# Editing a nanobody against dehydrogenase/reductase SDR family member 11

The target is dehydrogenase/reductase SDR family member 11.

Target sequence: MERWSGRLALVTGPSAGIGASVTRRLVAEGMRVVGAARSVERVQALADELKGHPGTLIPNKCDITKDDQVVSMFARIKRELGGVDVCVNNAGLAVLKDLLEGSPEEWCSMLDLNVVAVCLCTREAVASMRERDVDDGHVLHSTGWSLAGLPGCWLAARDSP

Starting nanobody, with each chain numbered sequentially: QGQLVESGGGLVQPGGSLRLSCADAGDGFEFHPMAWYRQAPGKERELVARIYVDGSTEYADFVKGRFTISRDNAKSTLYLQMNSLKPEDTAMYYCARKDGRYWDSDEHYYWGQGTRVTVSA

Modelled complex:
Amino acid sequence: MERWSGRLALVTGPSAGIGASVTRRLVAEGMRVVGAARSVERVQALADELKGHPGTLIPNKCDITKDDQVVSMFARIKRELGGVDVCVNNAGLAVLKDLLEGSPEEWCSMLDLNVVAVCLCTREAVASMRERDVDDGHVLHSTGWSLAGLPGCWLAARDSP
Amino acid sequence: QGQLVESGGGLVQPGGSLRLSCADAGDGFEFHPMAWYRQAPGKERELVARIYVDGSTEYADFVKGRFTISRDNAKSTLYLQMNSLKPEDTAMYYCARKDGRYWDSDEHYYWGQGTRVTVSA
């Protein structure tokens, strides 16, 4: 338990579904948790709920599909907080429609959030771990079913910011 | 949250030197940016120097290379080496620890009681 106390985690999509459960657990373990979301209102509400726990939740507004925003967030983390030892890629955008009813725009948004954003956050998190010689760091990814439409069954957790 | 205790202030002649220290009794000193601020009578509190978690530093323009901020994470102690002191450096000097929850705001510091620096002939 003390192994993680004071160490930093990044959680994308920290206030909904599995992300909220992971965030609560990491904060309970004494970690500082940066919760990245496009809208921080729900993240702030969770942070207020977790006051008094050993760790902390730090809301951060970030569109994780944007390379410059992810890079800027990690640069700020490096200066202000030290660096990321655990990265939880949980944010996702589910299209509420069946594959046959979706538009290319909706499909691209889903790929940006579920693939591009994961790659961006993972790249920066691993870079942060490597430059600090962290050998027990973790990158965790949300996974869904591999069938068409079933990964989109993240609907309740990921409809909008 | 710890208690910040400054020391090392005093009376010094122009051109002299002082070394300010700030001991942090709180947990997790190494995970927080630290800063020195000063306040002269009738003036607003102003940044003197800041040191970030990655070791990078930031100085106010009036410092002009005369002051050096440093930290010793093993001793949970912040330092300010002040050289070539001028009468206009006379102020109360405060140690400040940044609240990580508000990492992009200067409004959320935990403050010490301050130590007085007086520079006069």
């Amino acid at each position: 338990m003390e192994r993680w106390s004071g160490r930093l985690a990044l959680v994308t999509g920290p206030s909904a579904g599995i992300g909220a459960s992971v965030t609560r657990r990491l904060v309970a373990e004494g970690m500082r948790v940066v919760g990245a979301a496009r809208s921080v209102e729900r993240v702030q509400a969770l942070a207020d709920e977790l006051k008094g726990h050993p760790g902390t939740l730090i809301p951060n507004k970030c569109d994780i599909t944007k390379d410059d925003q992810v890079v800027s967030m990690f640069a700020r983390i490096k200066r202000e907080l030290g660096g990321v030892d655990v990265c939880v890629n949980n944010a996702g955008l589910a299209v509420l429609k069946d594959l046959l009813e979706g538009s290319p725009e909706e499909w691209c948004s889903m790929l940006d959030l579920n693939v591009v954003a994961v790659c961006l956050c993972t790249r920066e998190a691993v870079a942060s771990m490597r430059e600090r010689d962290v050998d027990d760091g973790h990158v965790l990814h949300s996974t869904g079913w591999s069938l068409a439409g079933l990964p989109g069954c993240w609907l309740a957790a990921r409809d909008s910011p | 949250q710890g208690q910040l205790v400054e020391s090392g202030g005093g009376l010094v002649q122009p051109g002299g030197s002082l070394r300010l220290s700030c001991a942090d009794a709180g947990d997790g000193f190494e995970f927080h940016p630290m800063a020195w601020y000063r306040q002269a009578p009738g003036k607003e509190r102003e940044l003197v120097a800041r040191i970030y978690v990655d070791g990078s530093t930031e100085y106010a323009d009036f410092v002009k290379g005369r002051f050096t901020i440093s930290r010793d994470n093993a001793k949970s102690t912040l330092y300010l080496q002040m050289n070539s002191l001028k009468p206009e450096d006379t102020a109360m000097y405060y140690c400040a620890r940044k609240d990580g929850r508000y990492w992009d705001s200067d409004e959320h510091y935990y403050w010490g009681q301050g130590t007085r620096v007086t520079v006069s002939a």

All structures and outcomes here are computed predictions, untested by experiment.

## Asp54Trp

The binder's Asp54, in CDR2, rests against the target's Lys78 and Arg79. What happens when it becomes tryptophan?

Result: The variant ranks worse, and the starting design remains the parent sequence. The model cannot place this binder reliably, so there are no new contacts to read. A bulky ring may suit two basic neighbors less than a small acid does.

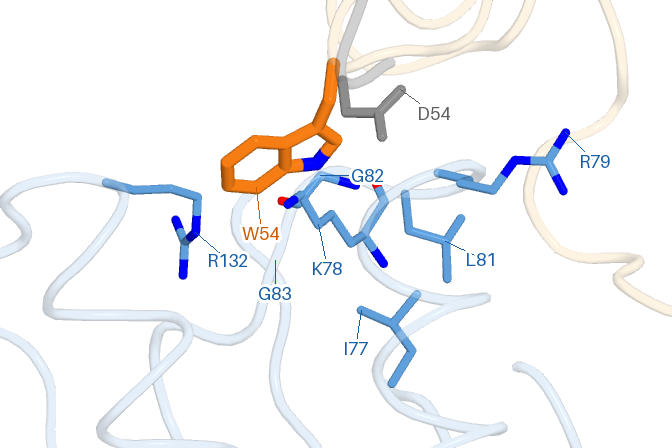
Asp54Trp overlaid on the earlier pose near target Lys78 and Arg79, with the old side chain gray, the new one orange and target residues blue. In every panel, a dashed line is a polar contact in that particular model; the text follows the consensus of the predictions, so the two can differ.

## Gly100Leu

Gly100, in the binder's CDR3, only grazes the target's Ile58 and Leu81. What does a leucine do here?

Result: The edit is predicted to boost binding greatly and enters the parent sequence. Leu100 nestles against target Arg32, Ile58 and Leu81, probably covering a hydrophobic patch that glycine leaves open. Elsewhere, binder Asp54 and Arg101 gain backbone hydrogen bonds to target Arg79 and Gln44, respectively, while binder Lys98 loses its salt bridge to target Glu80.

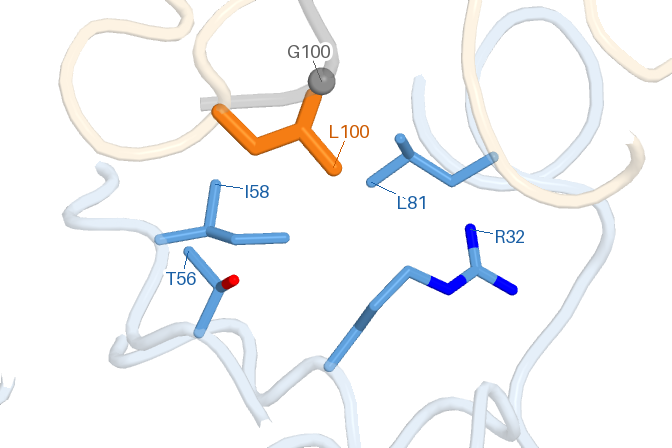
Gly100Leu with target Arg32, Thr56, Ile58 and Leu81.

## Arg101Thr

Besides its backbone bond to target Gln44, the binder's Arg101 lies against target Ala47 and the similarly charged Lys51. How does threonine compare?

Result: It ranks about the same, and the parent sequence keeps arginine. Threonine preserves the backbone bond and the packing, which may explain the tie. Removing the like-charge pairing brings no clear benefit, even with a new salt bridge from binder Asp99 to target Lys51.

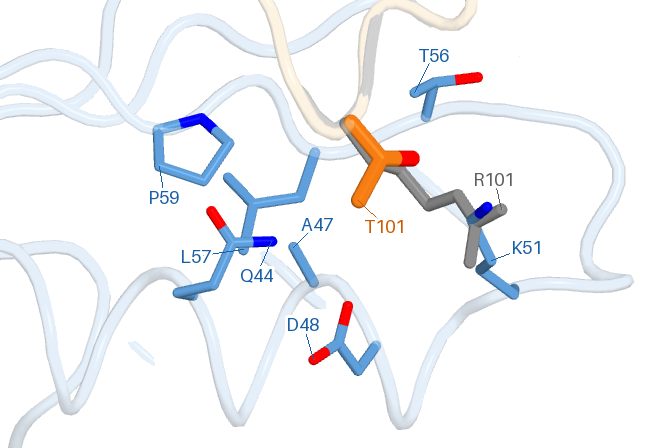
Arg101Thr with target Gln44, Ala47, Asp48 and Lys51.

## Phe31Glu + Leu100Arg

The binder's Phe31, in CDR1, touches target Gly6 and Arg32, with a backbone hydrogen bond to the latter. Its Leu100 contacts target Arg32, Ile58 and Leu81. What if both become charged?

Result: The pair is strongly disfavored by the calculation and is dropped. Glu31 makes no lasting contact. Arg100 forms a backbone bond to target Arg32, but sits near its positive charge and leaves Ile58 and Leu81. Lost hydrophobic packing is a likely cause, though the blame cannot be divided between the edits.

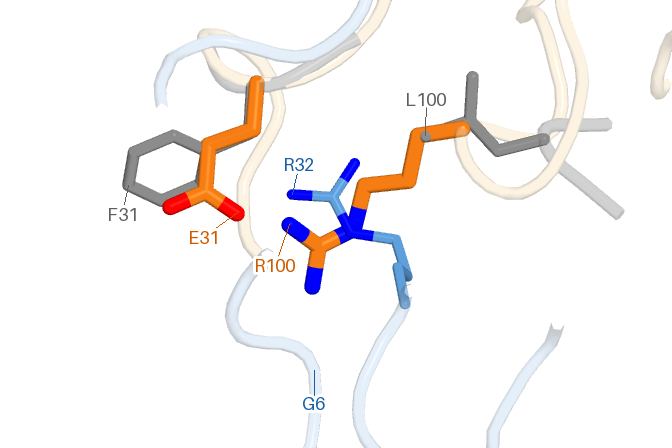
Phe31Glu + Leu100Arg near target Gly6 and Arg32, with the old binder overlaid on the new pose.

## Asp54Asn + Ser56Thr + Glu58Lys + Tyr102Asn

Three binder CDR2 residues hold target Arg79: Asp54 backbone to backbone, Ser56 by a hydrogen bond and Glu58 by a salt bridge. In CDR3, Tyr102 leans on target Gln44 and hydrogen-bonds to Asp48. How does changing all four play out?

Result: This variant is predicted to impair binding, so the parent sequence stands. All four polar links disappear. The binder's Asn54 and Thr56 merely touch target Arg79, its Lys58 disengages, and its Asn102 just brushes target Gln44. Reversing a charge beside arginine plausibly contributes.

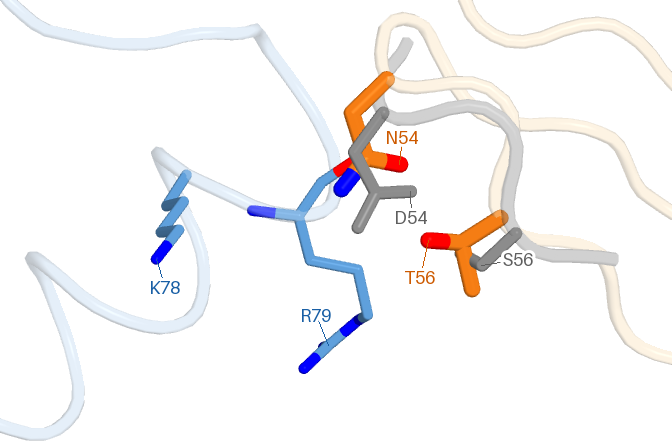
Asp54Asn and Ser56Thr with target Lys78 and Arg79.

## Val53Ser

Val53, in the binder's CDR2, sits against target Glu80 and Leu81. What comes of a small polar side chain here?

Result: Serine is predicted to diminish binding, and valine stays. Ser53 keeps both neighbors and adds hydrogen bonds to the backbones of target Arg79 and Glu80. These may not repay the loss of valine's nonpolar surface, since polar groups must give up water to bond at an interface.

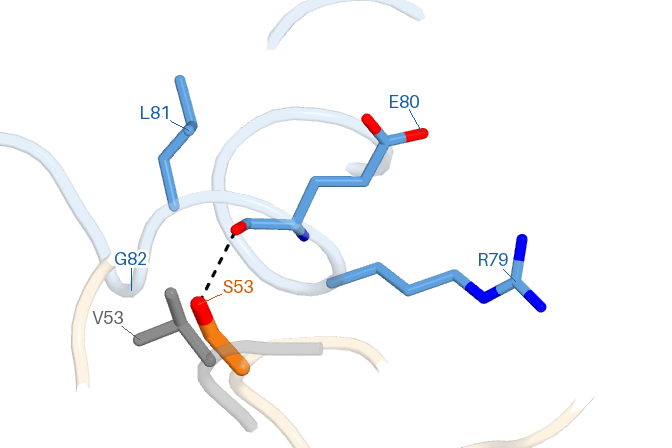
Val53Ser with target Arg79, Glu80, Leu81 and Gly82.

## Phe31Tyr + Asp104Leu

The binder's Phe31 meets target Gly6 and Arg32, while Asp104 in CDR3 forms a salt bridge with target Arg76. What follows from adding a hydroxyl to one and making the other hydrophobic?

Result: The pair is favored by the calculation and becomes the parent sequence. Tyr31 repeats phenylalanine's contacts, and Leu104 trades the salt bridge for packing against target Val40 and Asn60. That trade could account for the gain, but neither edit is tested alone.

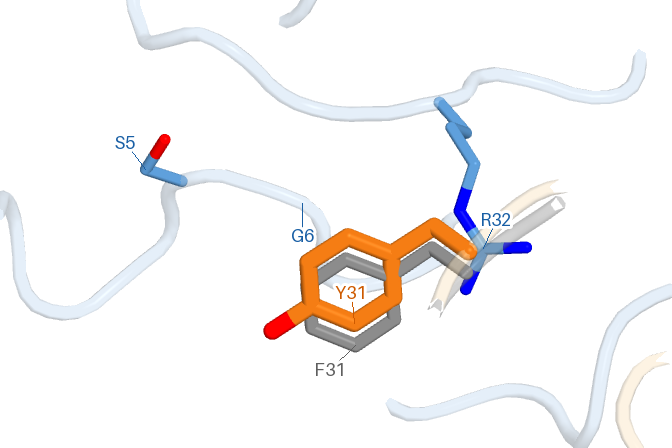
Phe31Tyr with target Ser5, Gly6 and Arg32.

## Tyr52Phe + Arg101Leu

Tyr52, in the binder's CDR2, lies along target Arg79 and Glu80. Binder Arg101 contacts target Gln44, Ala47 and Lys51, and now forms a salt bridge with Asp48. How do less polar replacements fare?

Result: They rank worse and are set aside. Phe52 keeps tyrosine's contacts. Leu101 keeps the backbone bond and reaches target Thr56, but cannot form the salt bridge. Binder Tyr102 also loses its bond to target Asp48, and binder Leu104 leaves target Val40. Depriving Asp48 of both partners may be the main cost.

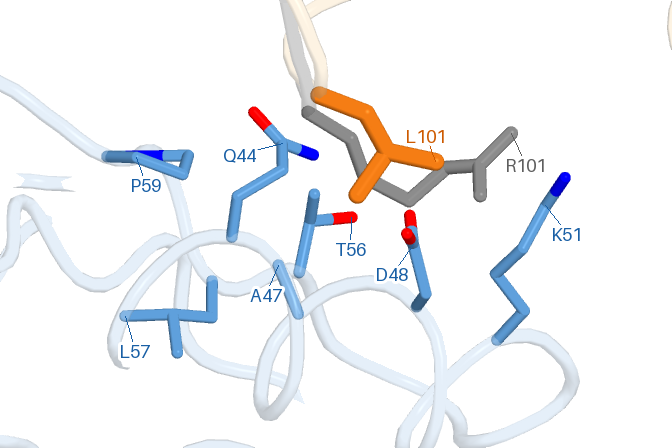
Arg101Leu with target Gln44, Ala47, Asp48, Lys51 and Thr56.

## Tyr31Phe + Glu58Asp + Leu104Asp + His108Tyr

On the binder, Tyr31 touches target Gly6 and Arg32, Glu58 pairs with target Arg79, and Leu104 meets target Val40 and Asn60. His108 in CDR3 has no regular partner. What if positions 31 and 104 revert while the other two change?

Result: Predicted binding is essentially unchanged, and the parent sequence is retained. Phe31 keeps the same contacts, Asp58 keeps the salt bridge, and Tyr108 finds no partner. Asp104 pairs with target Arg76 again and bonds to the backbone of target Lys61. Position 104 therefore seems to have both polar and nonpolar options.

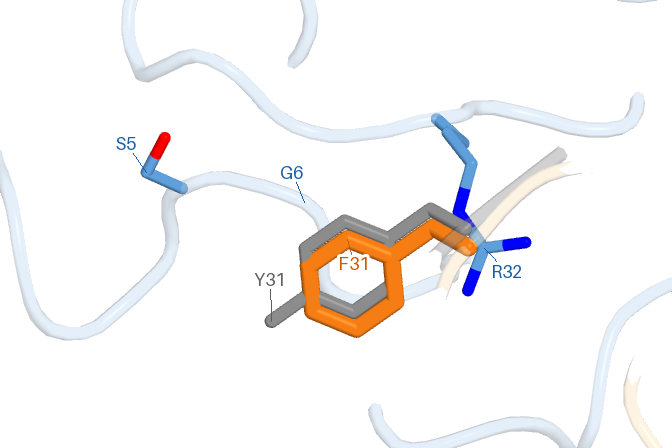
Tyr31Phe with target Ser5, Gly6 and Arg32.

## Val53Trp + Arg101Gln + Tyr102Arg + Trp103Ile

The binder's Val53 touches target Glu80 and Leu81, and its Arg101 and Tyr102 engage the target helix bearing Gln44 and Asp48. Trp103 in CDR3 lies among target Ile58, Asn60, Arg76, Ile77, Glu80 and Leu81, with hydrogen bonds to Arg76 and Glu80. What does replacing all four do?

Result: The variant ranks far worse and is discarded. No dependable binding arrangement emerges. Losing the broad ring at 103 or crowding position 53 could be responsible, but the effects cannot be separated.

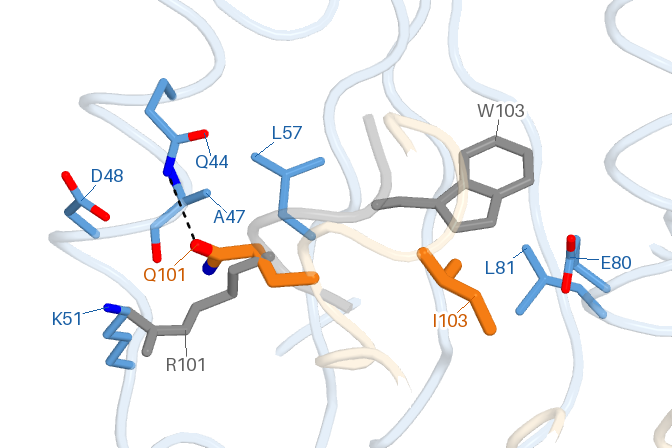
Arg101Gln and Trp103Ile with target Gln44, Asp48, Glu80 and Leu81.

## Pro33Gln + Val53Glu + Thr57Glu + Arg101Asp

The binder's Pro33, in CDR1, and Val53 both touch target Glu80. Its Thr57, in CDR2, skims target Arg79, and its Arg101 pairs with target Asp48. What is the effect of a glutamine and three acids?

Result: The set is predicted to diminish binding sharply and is not kept. The binder's placement is too uncertain to assign contacts. Repulsion is a reasonable guess, since two new acids replace residues that sit beside the target's Glu80 and Asp48.

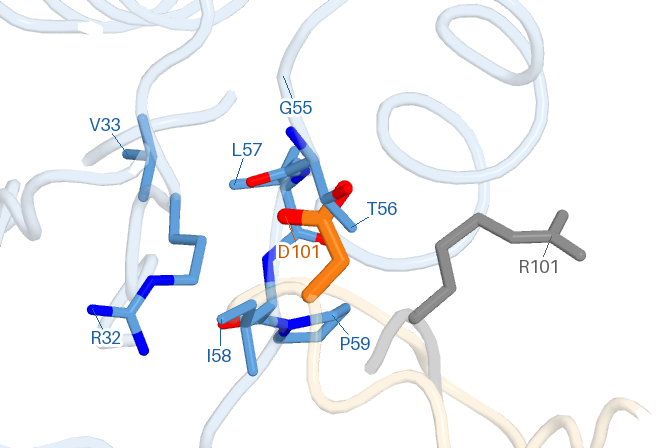
Arg101Asp overlaid on the earlier pose, with target Arg32, Thr56, Leu57 and Ile58.

## Tyr31Arg + Tyr52Phe

The binder's Tyr31 rests on target Gly6 and Arg32, and its Tyr52 on target Arg79 and Glu80. What happens when both tyrosines are exchanged?

Result: The calculation has no clear preference, and both tyrosines stay. Arg31 retains the packing and backbone bond and adds a hydrogen bond to target Gly6's backbone, perhaps offsetting the nearby charge of target Arg32. Binder Leu100 loses touch with that arginine. Phe52 packs as before, suggesting that the hydroxyl matters little.

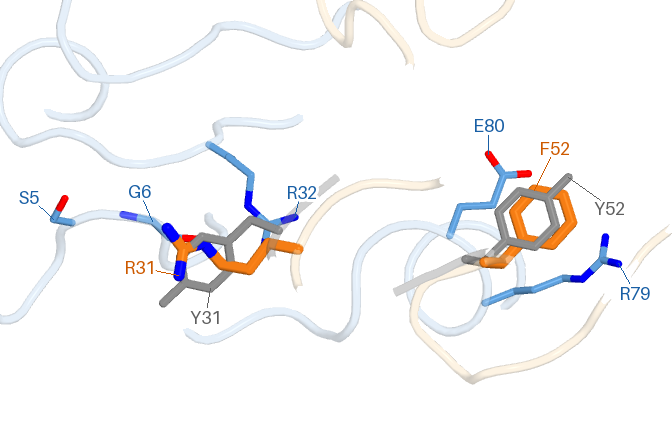
Tyr31Arg + Tyr52Phe with target Gly6, Arg32, Arg79 and Glu80.

## Leu100Tyr

The binder's Leu100 sits among target Arg32, Ile58 and Leu81. How does an aromatic side chain do in its place?

Result: Tyrosine is predicted to impair binding severely, so leucine remains. Tyr100 still contacts target Ile58 and Leu81 and bonds to Glu80, but leaves Arg32. Meanwhile, binder Ser56 and Glu58 lose their polar links to target Arg79. The larger ring may shift the binder enough to loosen CDR2.

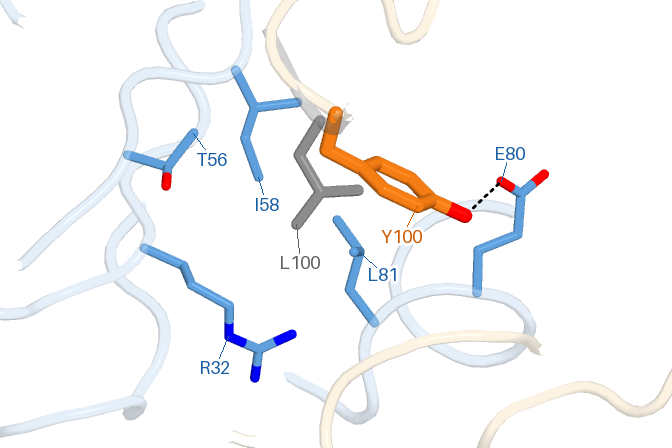
Leu100Tyr with target Arg32, Ile58, Glu80 and Leu81.

## Leu100Tyr + Leu104Pro

Binder Leu100 covers the target's Ile58 and Leu81 patch, and binder Leu104 touches target Val40 and Asn60. What if the tyrosine comes with a proline at 104?

Result: This pair ranks far below the parent sequence, which carries on. The model finds no trustworthy pose. Tyrosine alone could explain the drop, and proline may further restrict the loop's shape.

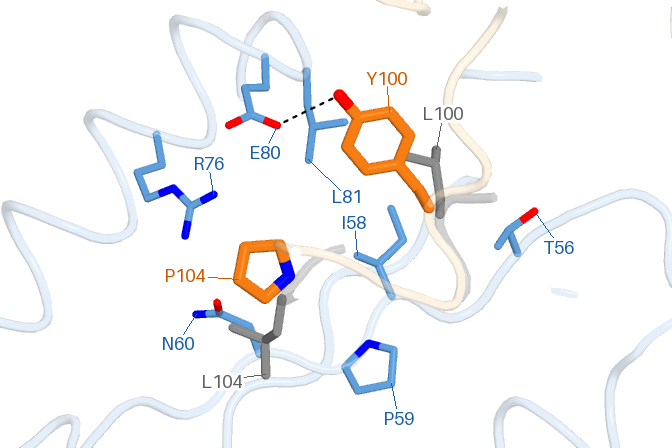
Leu100Tyr + Leu104Pro with target Ile58, Asn60, Arg76 and Leu81.

## Asp54Glu + Tyr102Leu

The binder's Asp54 shares a backbone hydrogen bond with target Arg79, while its Tyr102 touches target Gln44 and bonds to Asp48. How do a longer acid and a leucine compare?

Result: They are disfavored by the calculation and left behind. Both hydrogen bonds vanish: Glu54 only packs against target Arg79, and Leu102 hardly reaches target Gln44. Binder Val53 gains a backbone bond to target Glu80, but binder Leu100 slips off target Leu81. The lost bonds and packing probably outweigh that gain, though either edit could be responsible.

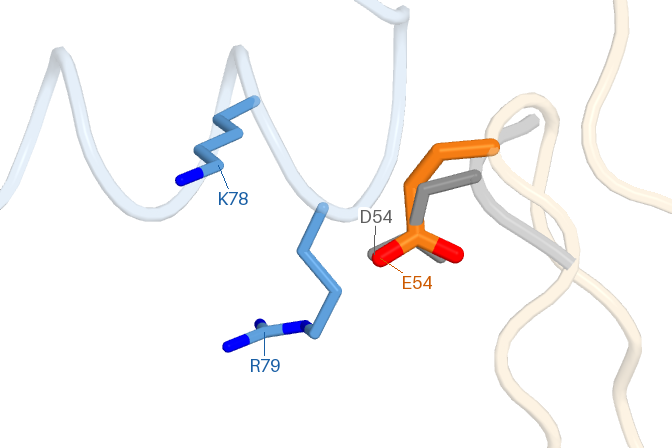
Asp54Glu with target Lys78 and Arg79.

## Gly28Lys + Asp54Asn + Lys98Pro + Leu100Tyr

The binder's Gly28 in CDR1 and Lys98 in CDR3 have no consistent target contact. Its Asp54 holds target Arg79, and its Leu100 meets target Arg32, Ile58 and Leu81. Where does this combination land?

Result: It is heavily disfavored by the calculation, and the parent sequence is unchanged. Without a reliable pose, contacts offer no explanation. Leu100Tyr is costly by itself, so the variant says little about the other edits.

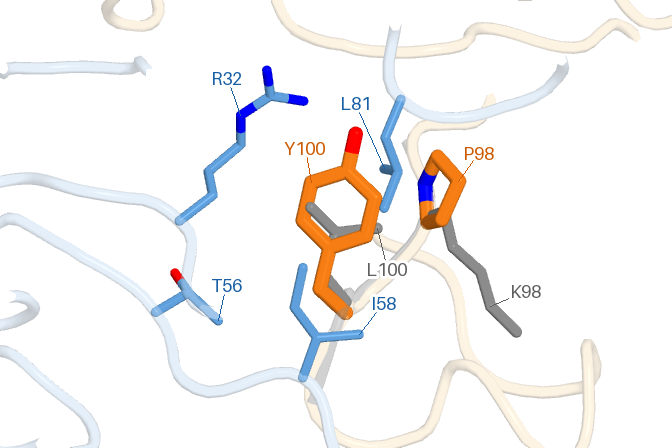
Lys98Pro and Leu100Tyr with target Arg32, Thr56, Ile58 and Leu81.

## Glu58Asp

The binder's Glu58 lies against target Arg79 and forms a salt bridge with it. What does shortening this acid do on its own?

Result: The variant ranks level with the parent sequence and is not adopted. Asp58 gives up the packing but keeps the salt bridge, suggesting that charge matters more than length here.

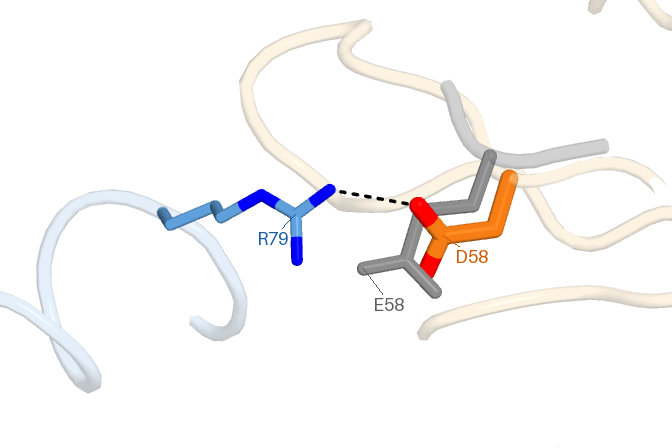
Glu58Asp with target Arg79.

## Gly28Asn + His32Tyr + Glu58Asp + His108Ala

The binder's Gly28 and His32 in CDR1 and His108 in CDR3 lack stable target contacts, while its Glu58 pairs with target Arg79. What happens when these four change together?

Result: The combination is predicted to improve binding and becomes the parent sequence. Asn28 hydrogen-bonds to target Ser5 and touches Gly6. Binder Tyr32 grazes target Thr56, Asp58 keeps its salt bridge, and Ala108 remains unengaged. The binder's Pro33, Val53 and Leu100 also gain contacts with target Leu81, Gly82 and Thr56, respectively. Since Glu58Asp alone is neutral, the gain probably involves the other edits, with Asn28 a plausible but unproven contributor.

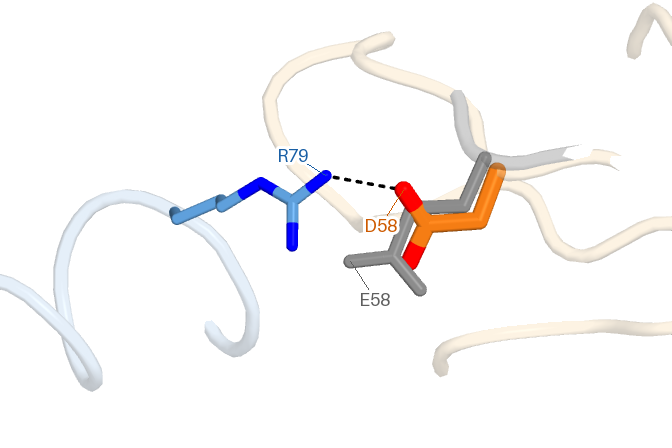
The Glu58Asp edit of this variant beside target Arg79.

## The best design and what the target wants

The best design carries Gly28Asn + Phe31Tyr + His32Tyr + Glu58Asp + Gly100Leu + Asp104Leu + His108Ala. It ranks far better than the start, and its interface is predicted with confidence.

Final sequence: QGQLVESGGGLVQPGGSLRLSCADAGDNFEYYPMAWYRQAPGKERELVARIYVDGSTDYADFVKGRFTISRDNAKSTLYLQMNSLKPEDTAMYYCARKDLRYWLSDEAYYWGQGTRVTVSA

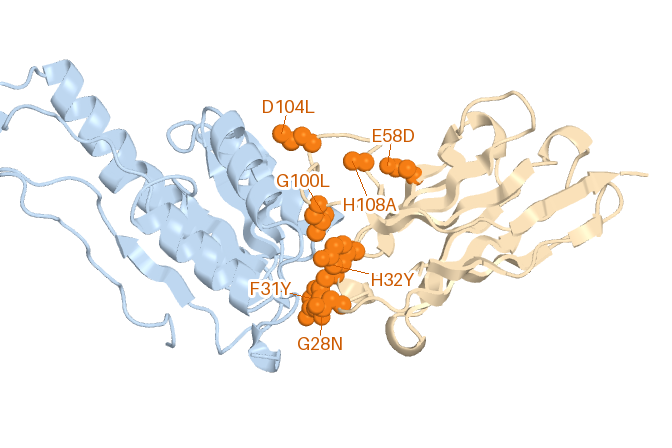
The final complex, with the target pale blue, the binder pale orange and side chains that differ from the start as orange spheres.

The predictions favor a hydrophobic center over the target's Ile58 and Leu81. Leucine at binder position 100 is the clearest preference, ranking far above glycine or tyrosine. The binder's Trp103 spreads across the same patch, although it is never edited alone. Its Pro33 and Val53 adjoin target Glu80 and Leu81, and nonpolar valine is preferred to serine at 53.

Around that center, the calculation favors matched polar partners. Target Arg79 is met by the binder's aromatic ring at 52, Asp54, Ser56 and an acid of either length at 58. The target's Gln44 and Asp48 are met by binder Arg101 and Tyr102, though threonine at 101 does about as well in an earlier parent sequence. At the edge, binder Asn28 and Tyr31 cover target Ser5, Gly6 and Arg32. Binder positions 31, 104 and 108 appear to accept more than one kind of side chain.

The predictions argue against tyrosine at binder position 100 and tryptophan at 54. They also disfavor combinations that put charge into the hydrophobic center, set acids beside the target's Asp48 and Glu80, or strip polar partners from its Arg79 and Asp48. An extra hydrogen bond is not enough to make an edit favorable when the surrounding fit suffers.